# Reading a nanobody interface on ThiS

The nanobody covers a surface of strands and loops on ThiS, a thiamine biosynthesis protein from Cyanobacteriota. Acidic side chains are scattered across this face among polar and hydrophobic ones, and a helix contributes a phenylalanine.

Target sequence: MKETMTVKVNGELKTCSSGLKLPQFLQAQGLNSRLIAIEYNGEILHHQFWETTEIQPGDILEIVTIVGGG

Starting nanobody (VHH): QWQLVESGGGLVQAGGSLRLSCTASGFTYLIYRMGWYRQTAGNEREWVAFITRRGHTVYADSVKGRFTISRDNAKNTVYLQMNSLKPEDTAVYYCATRTSPPPPTTSWGQGTPVTVSS

Predicted complex (target, then binder):
């Protein structure tokens, strides 16, 4: 079976490959991970945990620019 | 240790409604997301709806507009109001939580059967 999944990012549903870790997901979304903070399912997910966090179907992400927009 | 207590399943006619609930207790980590998966006959388990502590929700396309998830933060309880039920909603519904780092993990309830007869 094809392995794609749906996640919600900043209120919008996005489709991505299953099994992505957070850094790979961000790269696929064209985001510069150095300048953002992530609320992962309502909680801040510290950068040190990103590489080991596998995105799950139905995950809810709020992505916020740390330095540029306030 | 931790518990997820599910209720509200059963047999209902097509077009009918059911309300599922799931209460979480005994978790040593913060529960930041709660909701449901379901497993239909002959298919893989699939996610249905989730709600975060902040009240953000997500619904699978197959249930959007018919199911509503809500939570009672004081009771650590989430509810799934299932309206306009169809025979294809027949499944075992599993309460699921996702806890805070490190690393995030998913915990499952024992499942509650829902049968929708035509």
């Amino acid at each position: 079976m094809k392995e794609t999944m749906t996640v919600k990012v900043n209120g919008e549903l996005k489709t991505c490959s299953s099994g992505l870790k957070l850094p790979q997901f961000l790269q696929a979304q064209g985001l510069n991970s150095r300048l953002i903070a992530i609320e992962y399912n309502g909680e801040i997910l510290h950068h040190q945990f990103w590489e080991t966090t596998e995105i799950q179907p139905g995950d809810i992400l709020e992505i916020v620019t740390i330095v540029g927009g306030g | 240790q931790w518990q997820l207590v599910e209720s509200g399943g059963g047999l209902v006619q097509a077009g009918g409604s059911l309300r599922l609930s799931c209460t979480a207790s005994g978790f040593t980590y913060l529960i930041y997301r709660m909701g449901w998966y379901r497993q239909t006959a002959g298919n893989e388990r699939e996610w249905v709806a989730f709600i975060t502590r902040r009240g953000h929700t997500v619904y699978a396309d197959s249930v959007k507009g018919r199911f509503t998830i809500s939570r009672d933060n004081a009771k650590n309880t989430v509810y799934l109001q299932m309206n306009s039920l169809k025979p294809e909603d027949t499944a075992v519904y599993y309460c699921a939580t996702r806890t805070s780092p490190p690393p995030p993990t998913t915990s499952w309830g024992q499942g509650t059967p829902v049968t929708v007869s035509s």

All structures here are models, so every effect on binding is a prediction rather than a measurement. Residues are numbered sequentially along each chain, without an antibody numbering scheme. Each candidate is built on and compared with the baseline, the best design so far. The binder's variable loops are called CDR1, CDR2 and CDR3.

## 1. R54K/R98H

With R54K/R98H, predicted affinity falls. In the starting binder, Arg54 of CDR2 forms a salt bridge with target Glu39, while Arg98 of CDR3 hydrogen-bonds to target Tyr40 and the Glu54 backbone. Shorter side chains may fail to reach these partners, but the candidate has no reliable binding geometry, and the two effects cannot be separated.

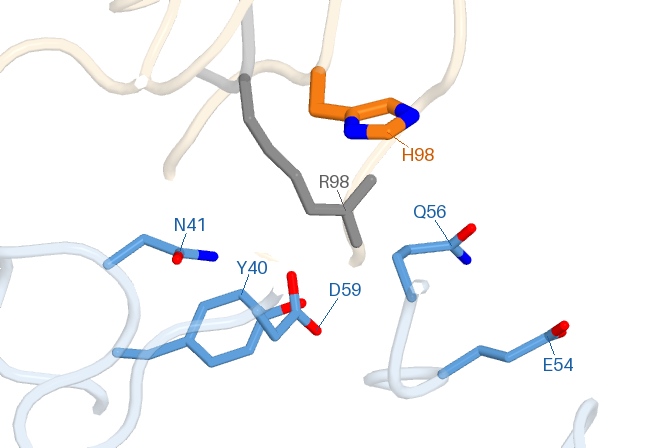
R98H near target Tyr40, Glu54 and Gln56, with the old side chain gray, the new one orange and target residues blue. The close-ups each come from a single predicted structure, whose polar contacts are dashed; some don't hold up in repeat predictions, and the text doesn't count them.

## 2. R33N/R54K

R33N/R54K ranks worse than the baseline. Binder Arg33, in CDR1, lies against target Asn41, hydrogen-bonds to the Gly58 backbone and pairs with Asp59. Asparagine has neither its charge nor its reach. The candidate's placement is uncertain, however, and R54K, shared with the previous candidate, could also be responsible.

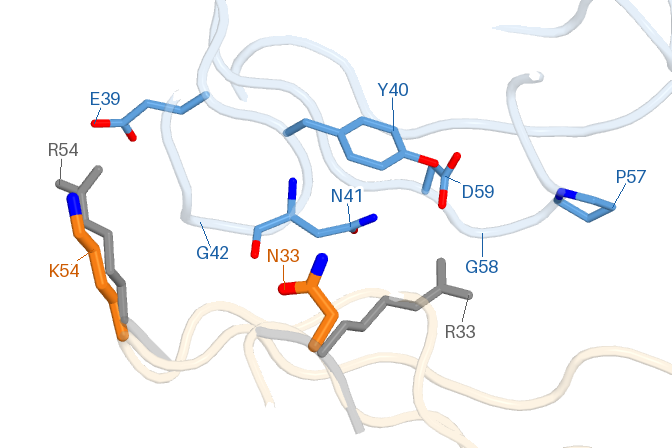
R33N/R54K laid onto the baseline pose, with target Glu39, Asn41, Gly58 and Asp59.

## 3. P102R

The calculation disfavors P102R. Binder Pro102, in CDR3, rests against Phe49 of the target helix. Proline offers a compact nonpolar ring and restricts the loop backbone. A flexible, charged arginine plausibly sacrifices both features, although the modeled complex is too uncertain to show this.

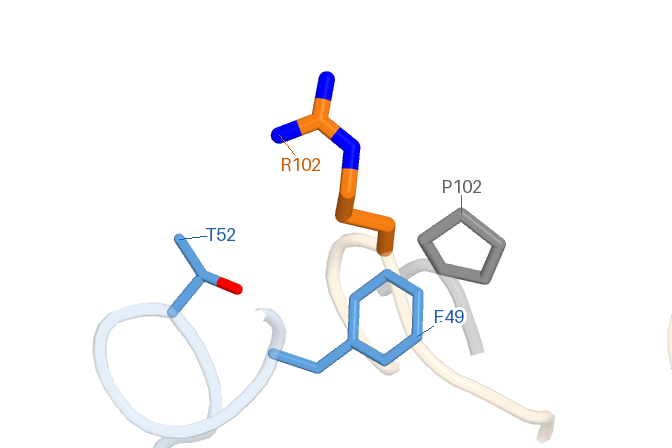
P102R beside target Phe49 and Thr52.

## 4. H56K

With H56K, predicted affinity rises, and this candidate becomes the baseline. Binder His56, in CDR2, packs against target Glu62. Lysine keeps that contact and adds a salt bridge to it. Elsewhere, binder Arg33 loses its hydrogen bond to target Gly58, and binder Arg54 its contact with target Gly42. The new charge pair is a tempting explanation, but this comparison cannot distinguish the benefit of adding lysine from that of removing histidine.

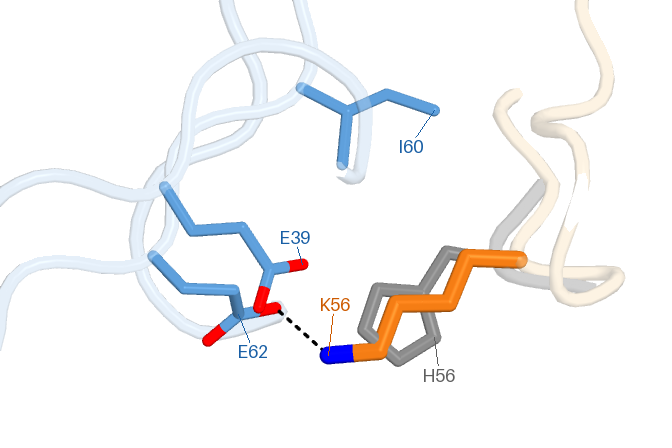
H56K with target Glu39, Ile60 and Glu62.

## 5. F50Y/R53S

F50Y/R53S is far inferior by the score. Both positions lie in CDR2, where Phe50 sits against target Gly58 and Arg53 forms a salt bridge with target Glu43. Tyrosine adds a hydroxyl at a packing contact, and serine removes a positive charge. Either could be costly, and no dependable pose emerges to help decide.

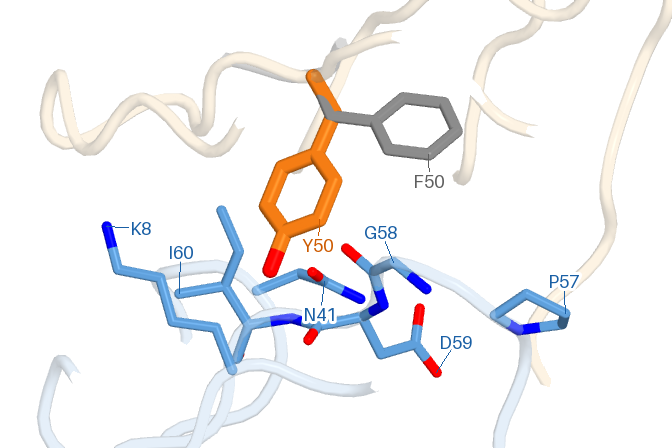
F50Y laid onto the baseline pose, near target Pro57, Gly58 and Asp59.

## 6. P104E

P104E makes predicted affinity fall sharply. Binder Pro104, in CDR3, contacts target Tyr40 and Thr53. Glutamate removes the ring and brings negative charge toward an already acidic surface. Lost packing, a looser loop and repulsion are all possible causes, since the candidate cannot be placed with confidence.

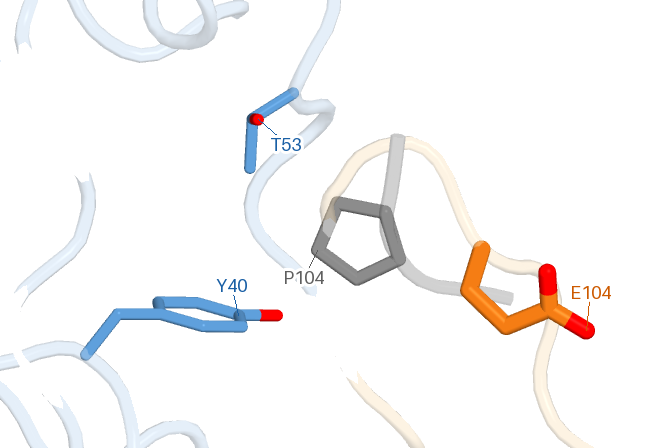
P104E superimposed on the baseline pose, with target Tyr40 and Thr53.

## 7. K56D

K56D leaves predicted affinity about the same, and the baseline keeps Lys56. Aspartate gives up both the packing and the salt bridge with target Glu62, and only grazes target Ile60. The contacts do not explain why this charge reversal is tolerated. The result suggests that the salt bridge contributes little, a reminder that a visible contact need not be an important one.

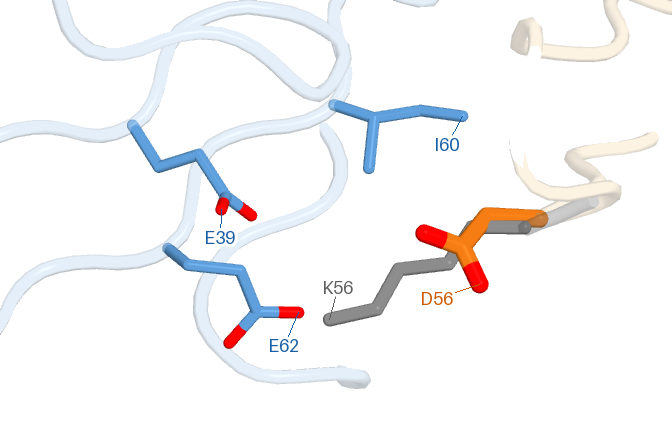
K56D with target Glu39, Ile60 and Glu62.

## 8. L30Y/R33H

The CDR1 pair L30Y/R33H ranks far worse. In the baseline, binder Leu30 touches target Glu43, while binder Arg33 hydrogen-bonds to target Asn41 and forms a salt bridge with Asp59. Histidine, shorter and mostly neutral, is unlikely to reproduce that network, and tyrosine needs more room than leucine. The candidate's pose is unresolved, and neither substitution can be blamed alone.

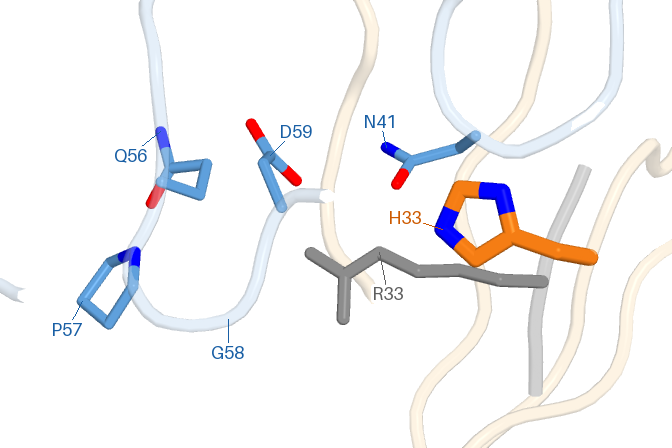
R33H among target Asn41, Gly58 and Asp59.

## 9. R98K

R98K is strongly disfavored by the calculation. Binder Arg98 hydrogen-bonds to target Tyr40 and the Glu54 backbone while lying along Gln56. Lysine preserves the charge but replaces the flat guanidinium group, which donates hydrogen bonds in several directions, with a single amine. No trustworthy pose results, but the outcome suggests that this site depends on arginine's shape and reach.

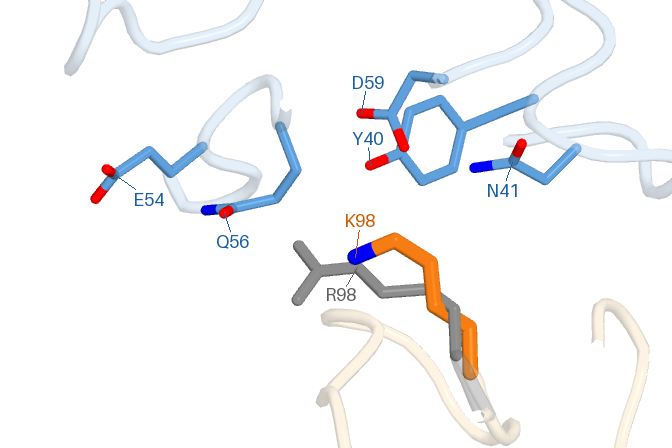
R98K near target Tyr40, Glu54 and Gln56.

## 10. F50Y

With F50Y alone, predicted affinity decreases steeply. The added hydroxyl is therefore enough for a large loss, which leaves the effect of R53S in candidate 5 unknown. Binder Phe50 meets target Gly58, where the absence of a side chain lets a ring approach the backbone closely. There may be no room or hydrogen-bond partner for a hydroxyl, though the model is too uncertain to confirm it.

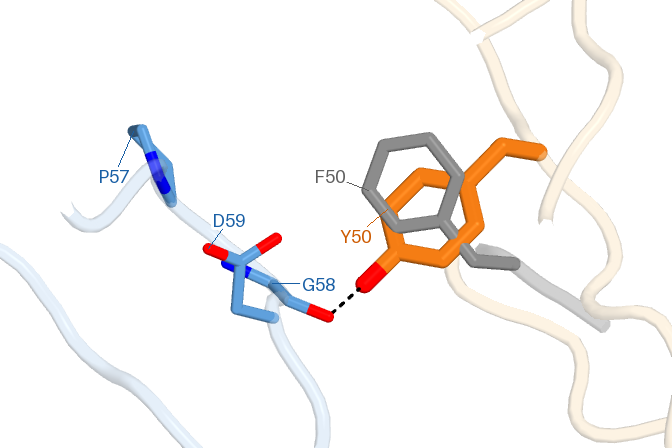
F50Y beside target Pro57, Gly58 and Asp59.

## 11. R33Q/P104Y

R33Q/P104Y ranks much worse than the baseline. Neutral glutamine cannot keep the salt bridge between binder Arg33 and target Asp59. Tyrosine puts a bulky ring where binder Pro104 fits against target Tyr40 and Thr53. Either change might disrupt the interface, and the calculation finds no convincing arrangement for the pair.

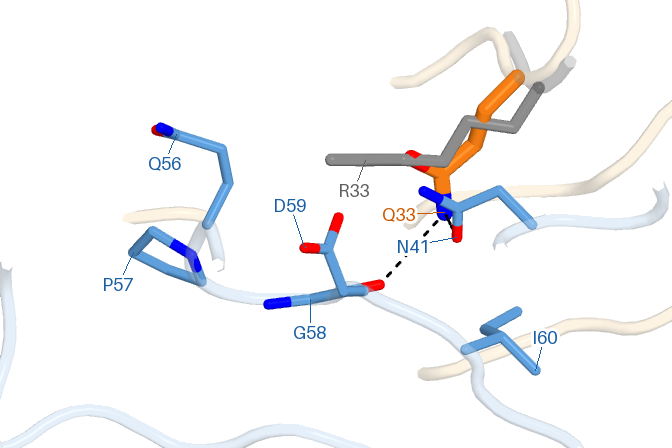
R33Q with target Asn41, Gly58, Asp59 and Ile60.

## 12. Y32A

Y32A is superior by the score and joins H56K in the baseline. Binder Tyr32, in CDR1, contacts target Tyr40, Asn41 and Glu43, whereas alanine reaches only Asn41. In the binder framework, Trp47 exchanges packing against target Thr6 for a hydrogen bond to it, and binder Pro103 eases away from target Thr52. Perhaps removing the large ring lets the surrounding interface settle more comfortably, even with less direct contact.

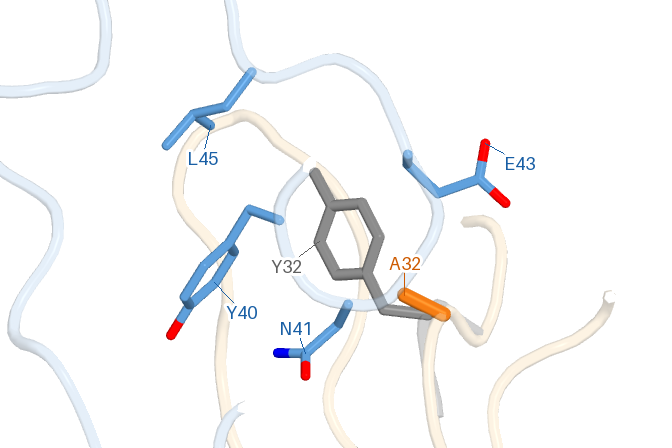
Y32A near target Tyr40, Asn41, Glu43 and Leu45.

## 13. R54L

Predicted affinity decreases with R54L. The salt bridge from binder Arg54 to target Glu39 disappears, and leucine finds no lasting contact. Binder Ala32 also loses its packing against target Asn41, although binder Arg33 regains its hydrogen bond to target Gly58. A nonpolar side chain probably has little to offer this acidic site.

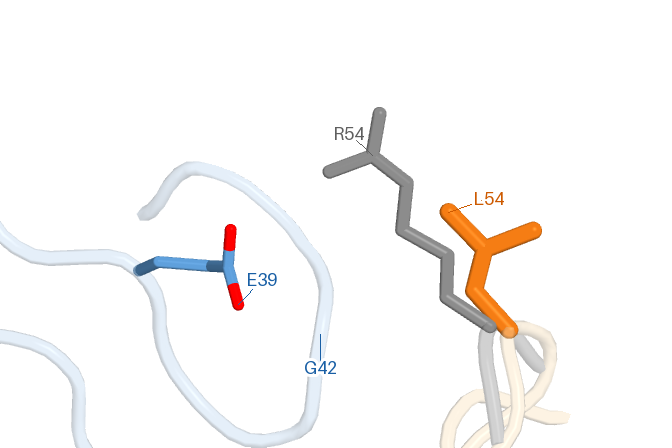
R54L beside target Glu39 and Gly42.

## 14. A32Q/R98N

A32Q/R98N is inferior by the score. Binder Gln32 only brushes target Tyr40, Asn41 and Glu43. Binder Asn98 makes faint contact with target Tyr40 and Asn41, losing arginine's hydrogen bonds and its packing against target Gln56. Insufficient reach at position 98 is a plausible cause, but the pair does not isolate it.

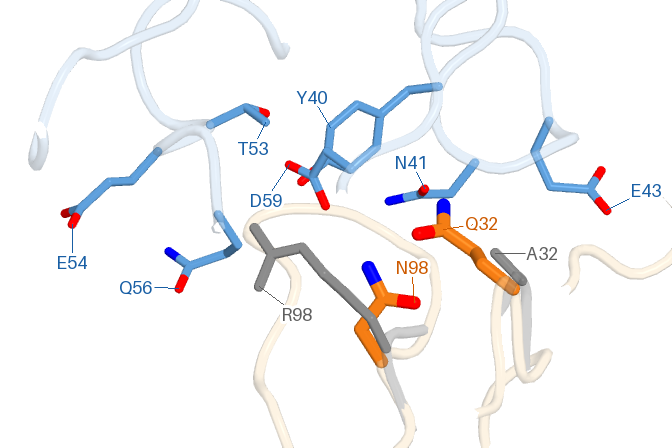
A32Q/R98N with target Tyr40, Asn41, Glu43, Glu54 and Gln56.

## 15. R98N

R98N by itself ranks worse, so this substitution is unfavorable even without A32Q. Asparagine makes no persistent contact, leaving target Tyr40, Glu54 and Gln56 without their arginine partner. Packing is also lost between binder Ala32 and target Asn41, and between binder Arg33 and target Asp59. Together with R98K, this suggests that neither a positive charge nor a short hydrogen-bonding group is sufficient here.

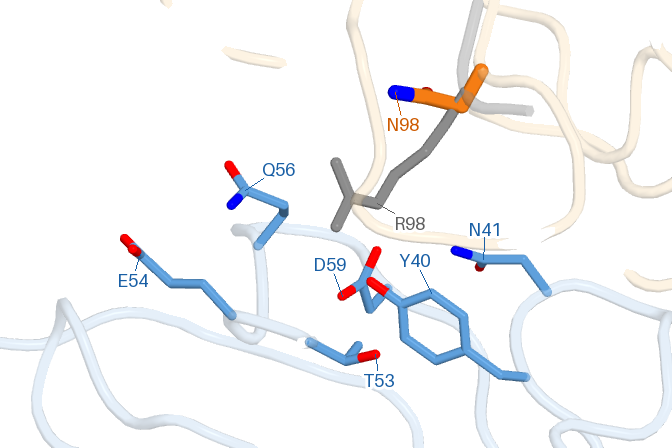
R98N near target Tyr40, Glu54 and Gln56.

## 16. S100A/P103S

The calculation favors S100A/P103S, and both CDR3 substitutions enter the baseline. Binder Ala100 packs against target Glu43, which serine scarcely reached. Binder Ser103 has no stable contact, where proline skimmed target Thr52. Binder Pro101 gains packing against target Tyr40, while binder Pro104 and Arg33 lose theirs against target Thr53 and Asp59, respectively. The loop may sit better overall, but neither substitution can be credited separately.

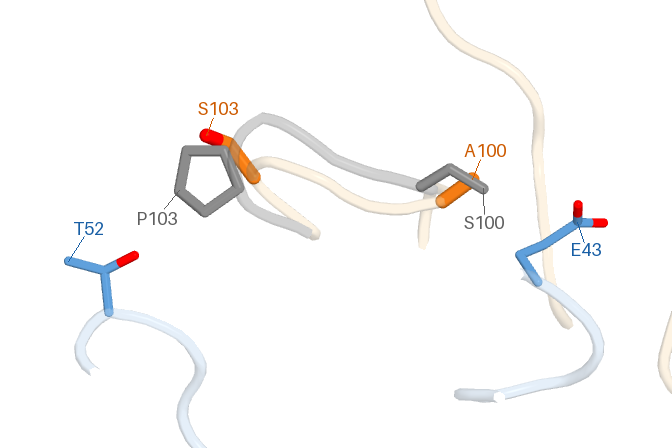
S100A/P103S with target Glu43 and Thr52.

## 17. A32G

With A32G, predicted affinity falls, so the baseline keeps Ala32. Alanine packs against target Asn41, while glycine hardly meets it. Binder Arg33 gains contacts with target Pro57, Gly58 and Asp59, but binder Trp47 loses target Leu13. Since alanine outranks both tyrosine and glycine, its methyl group may provide useful packing or backbone restraint without crowding.

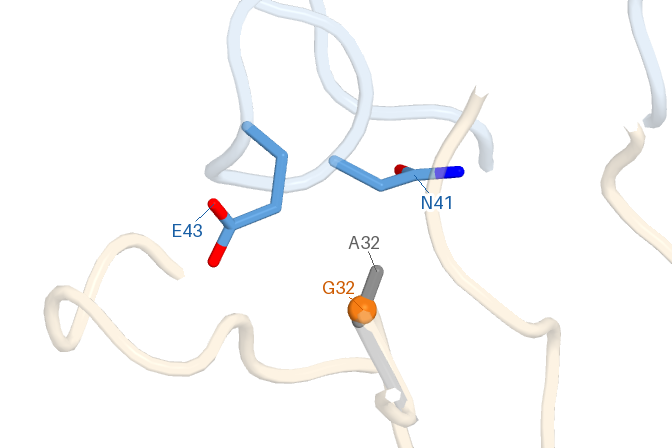
A32G beside target Asn41 and Glu43.

## What ThiS wants from a binder

The best design carries Y32A/H56K/S100A/P103S. It ranks far better than the start, and its interface is modeled with confidence.

Final sequence: QWQLVESGGGLVQAGGSLRLSCTASGFTYLIARMGWYRQTAGNEREWVAFITRRGKTVYADSVKGRFTISRDNAKNTVYLQMNSLKPEDTAVYYCATRTAPPSPTTSWGQGTPVTVSS

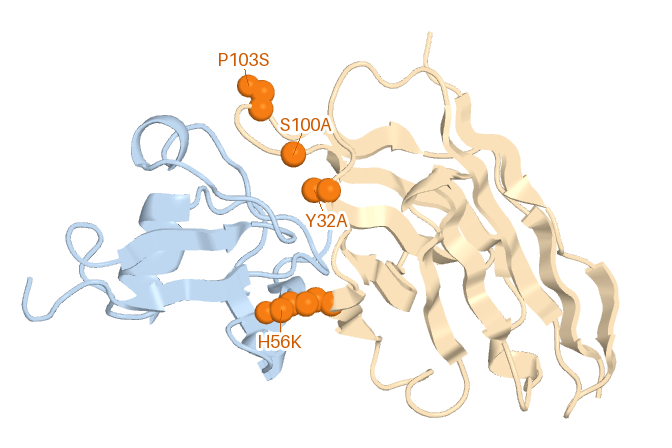
The whole final complex, with the target pale blue, the binder pale orange and the side chains changed by Y32A/H56K/S100A/P103S as orange spheres.

The predictions favor long, basic side chains across this acidic face. The clearest case is binder Arg98, which links target Tyr40 to the Glu54 backbone, followed by binder Arg54 opposite target Glu39. Binder Arg33 and Arg53 pair with target Asp59 and Glu43, respectively, but are replaced only alongside other substitutions, so their importance is less certain. Binder position 56 is more permissive: lysine outranks histidine, yet aspartate does about as well as lysine.

For packing, the predictions favor binder Phe50 against target Gly58, a small Ala32 against target Asn41, and Pro102 and Pro104 against target Phe49 and Tyr40, respectively. Binder Ala100 and Ser103 are favored as a pair. Binder Glu44, Trp47, Thr52, Thr57, Val58 and Pro101 also contact the target, but their preferences are untested.

The calculations argue against replacing the binder's Arg98, making position 54 nonpolar, exchanging Pro102 or Pro104 for a charged residue, or putting tyrosine or glycine at position 32. Even conservative substitutions deserve caution, since R98K and F50Y each bring a large loss of predicted affinity.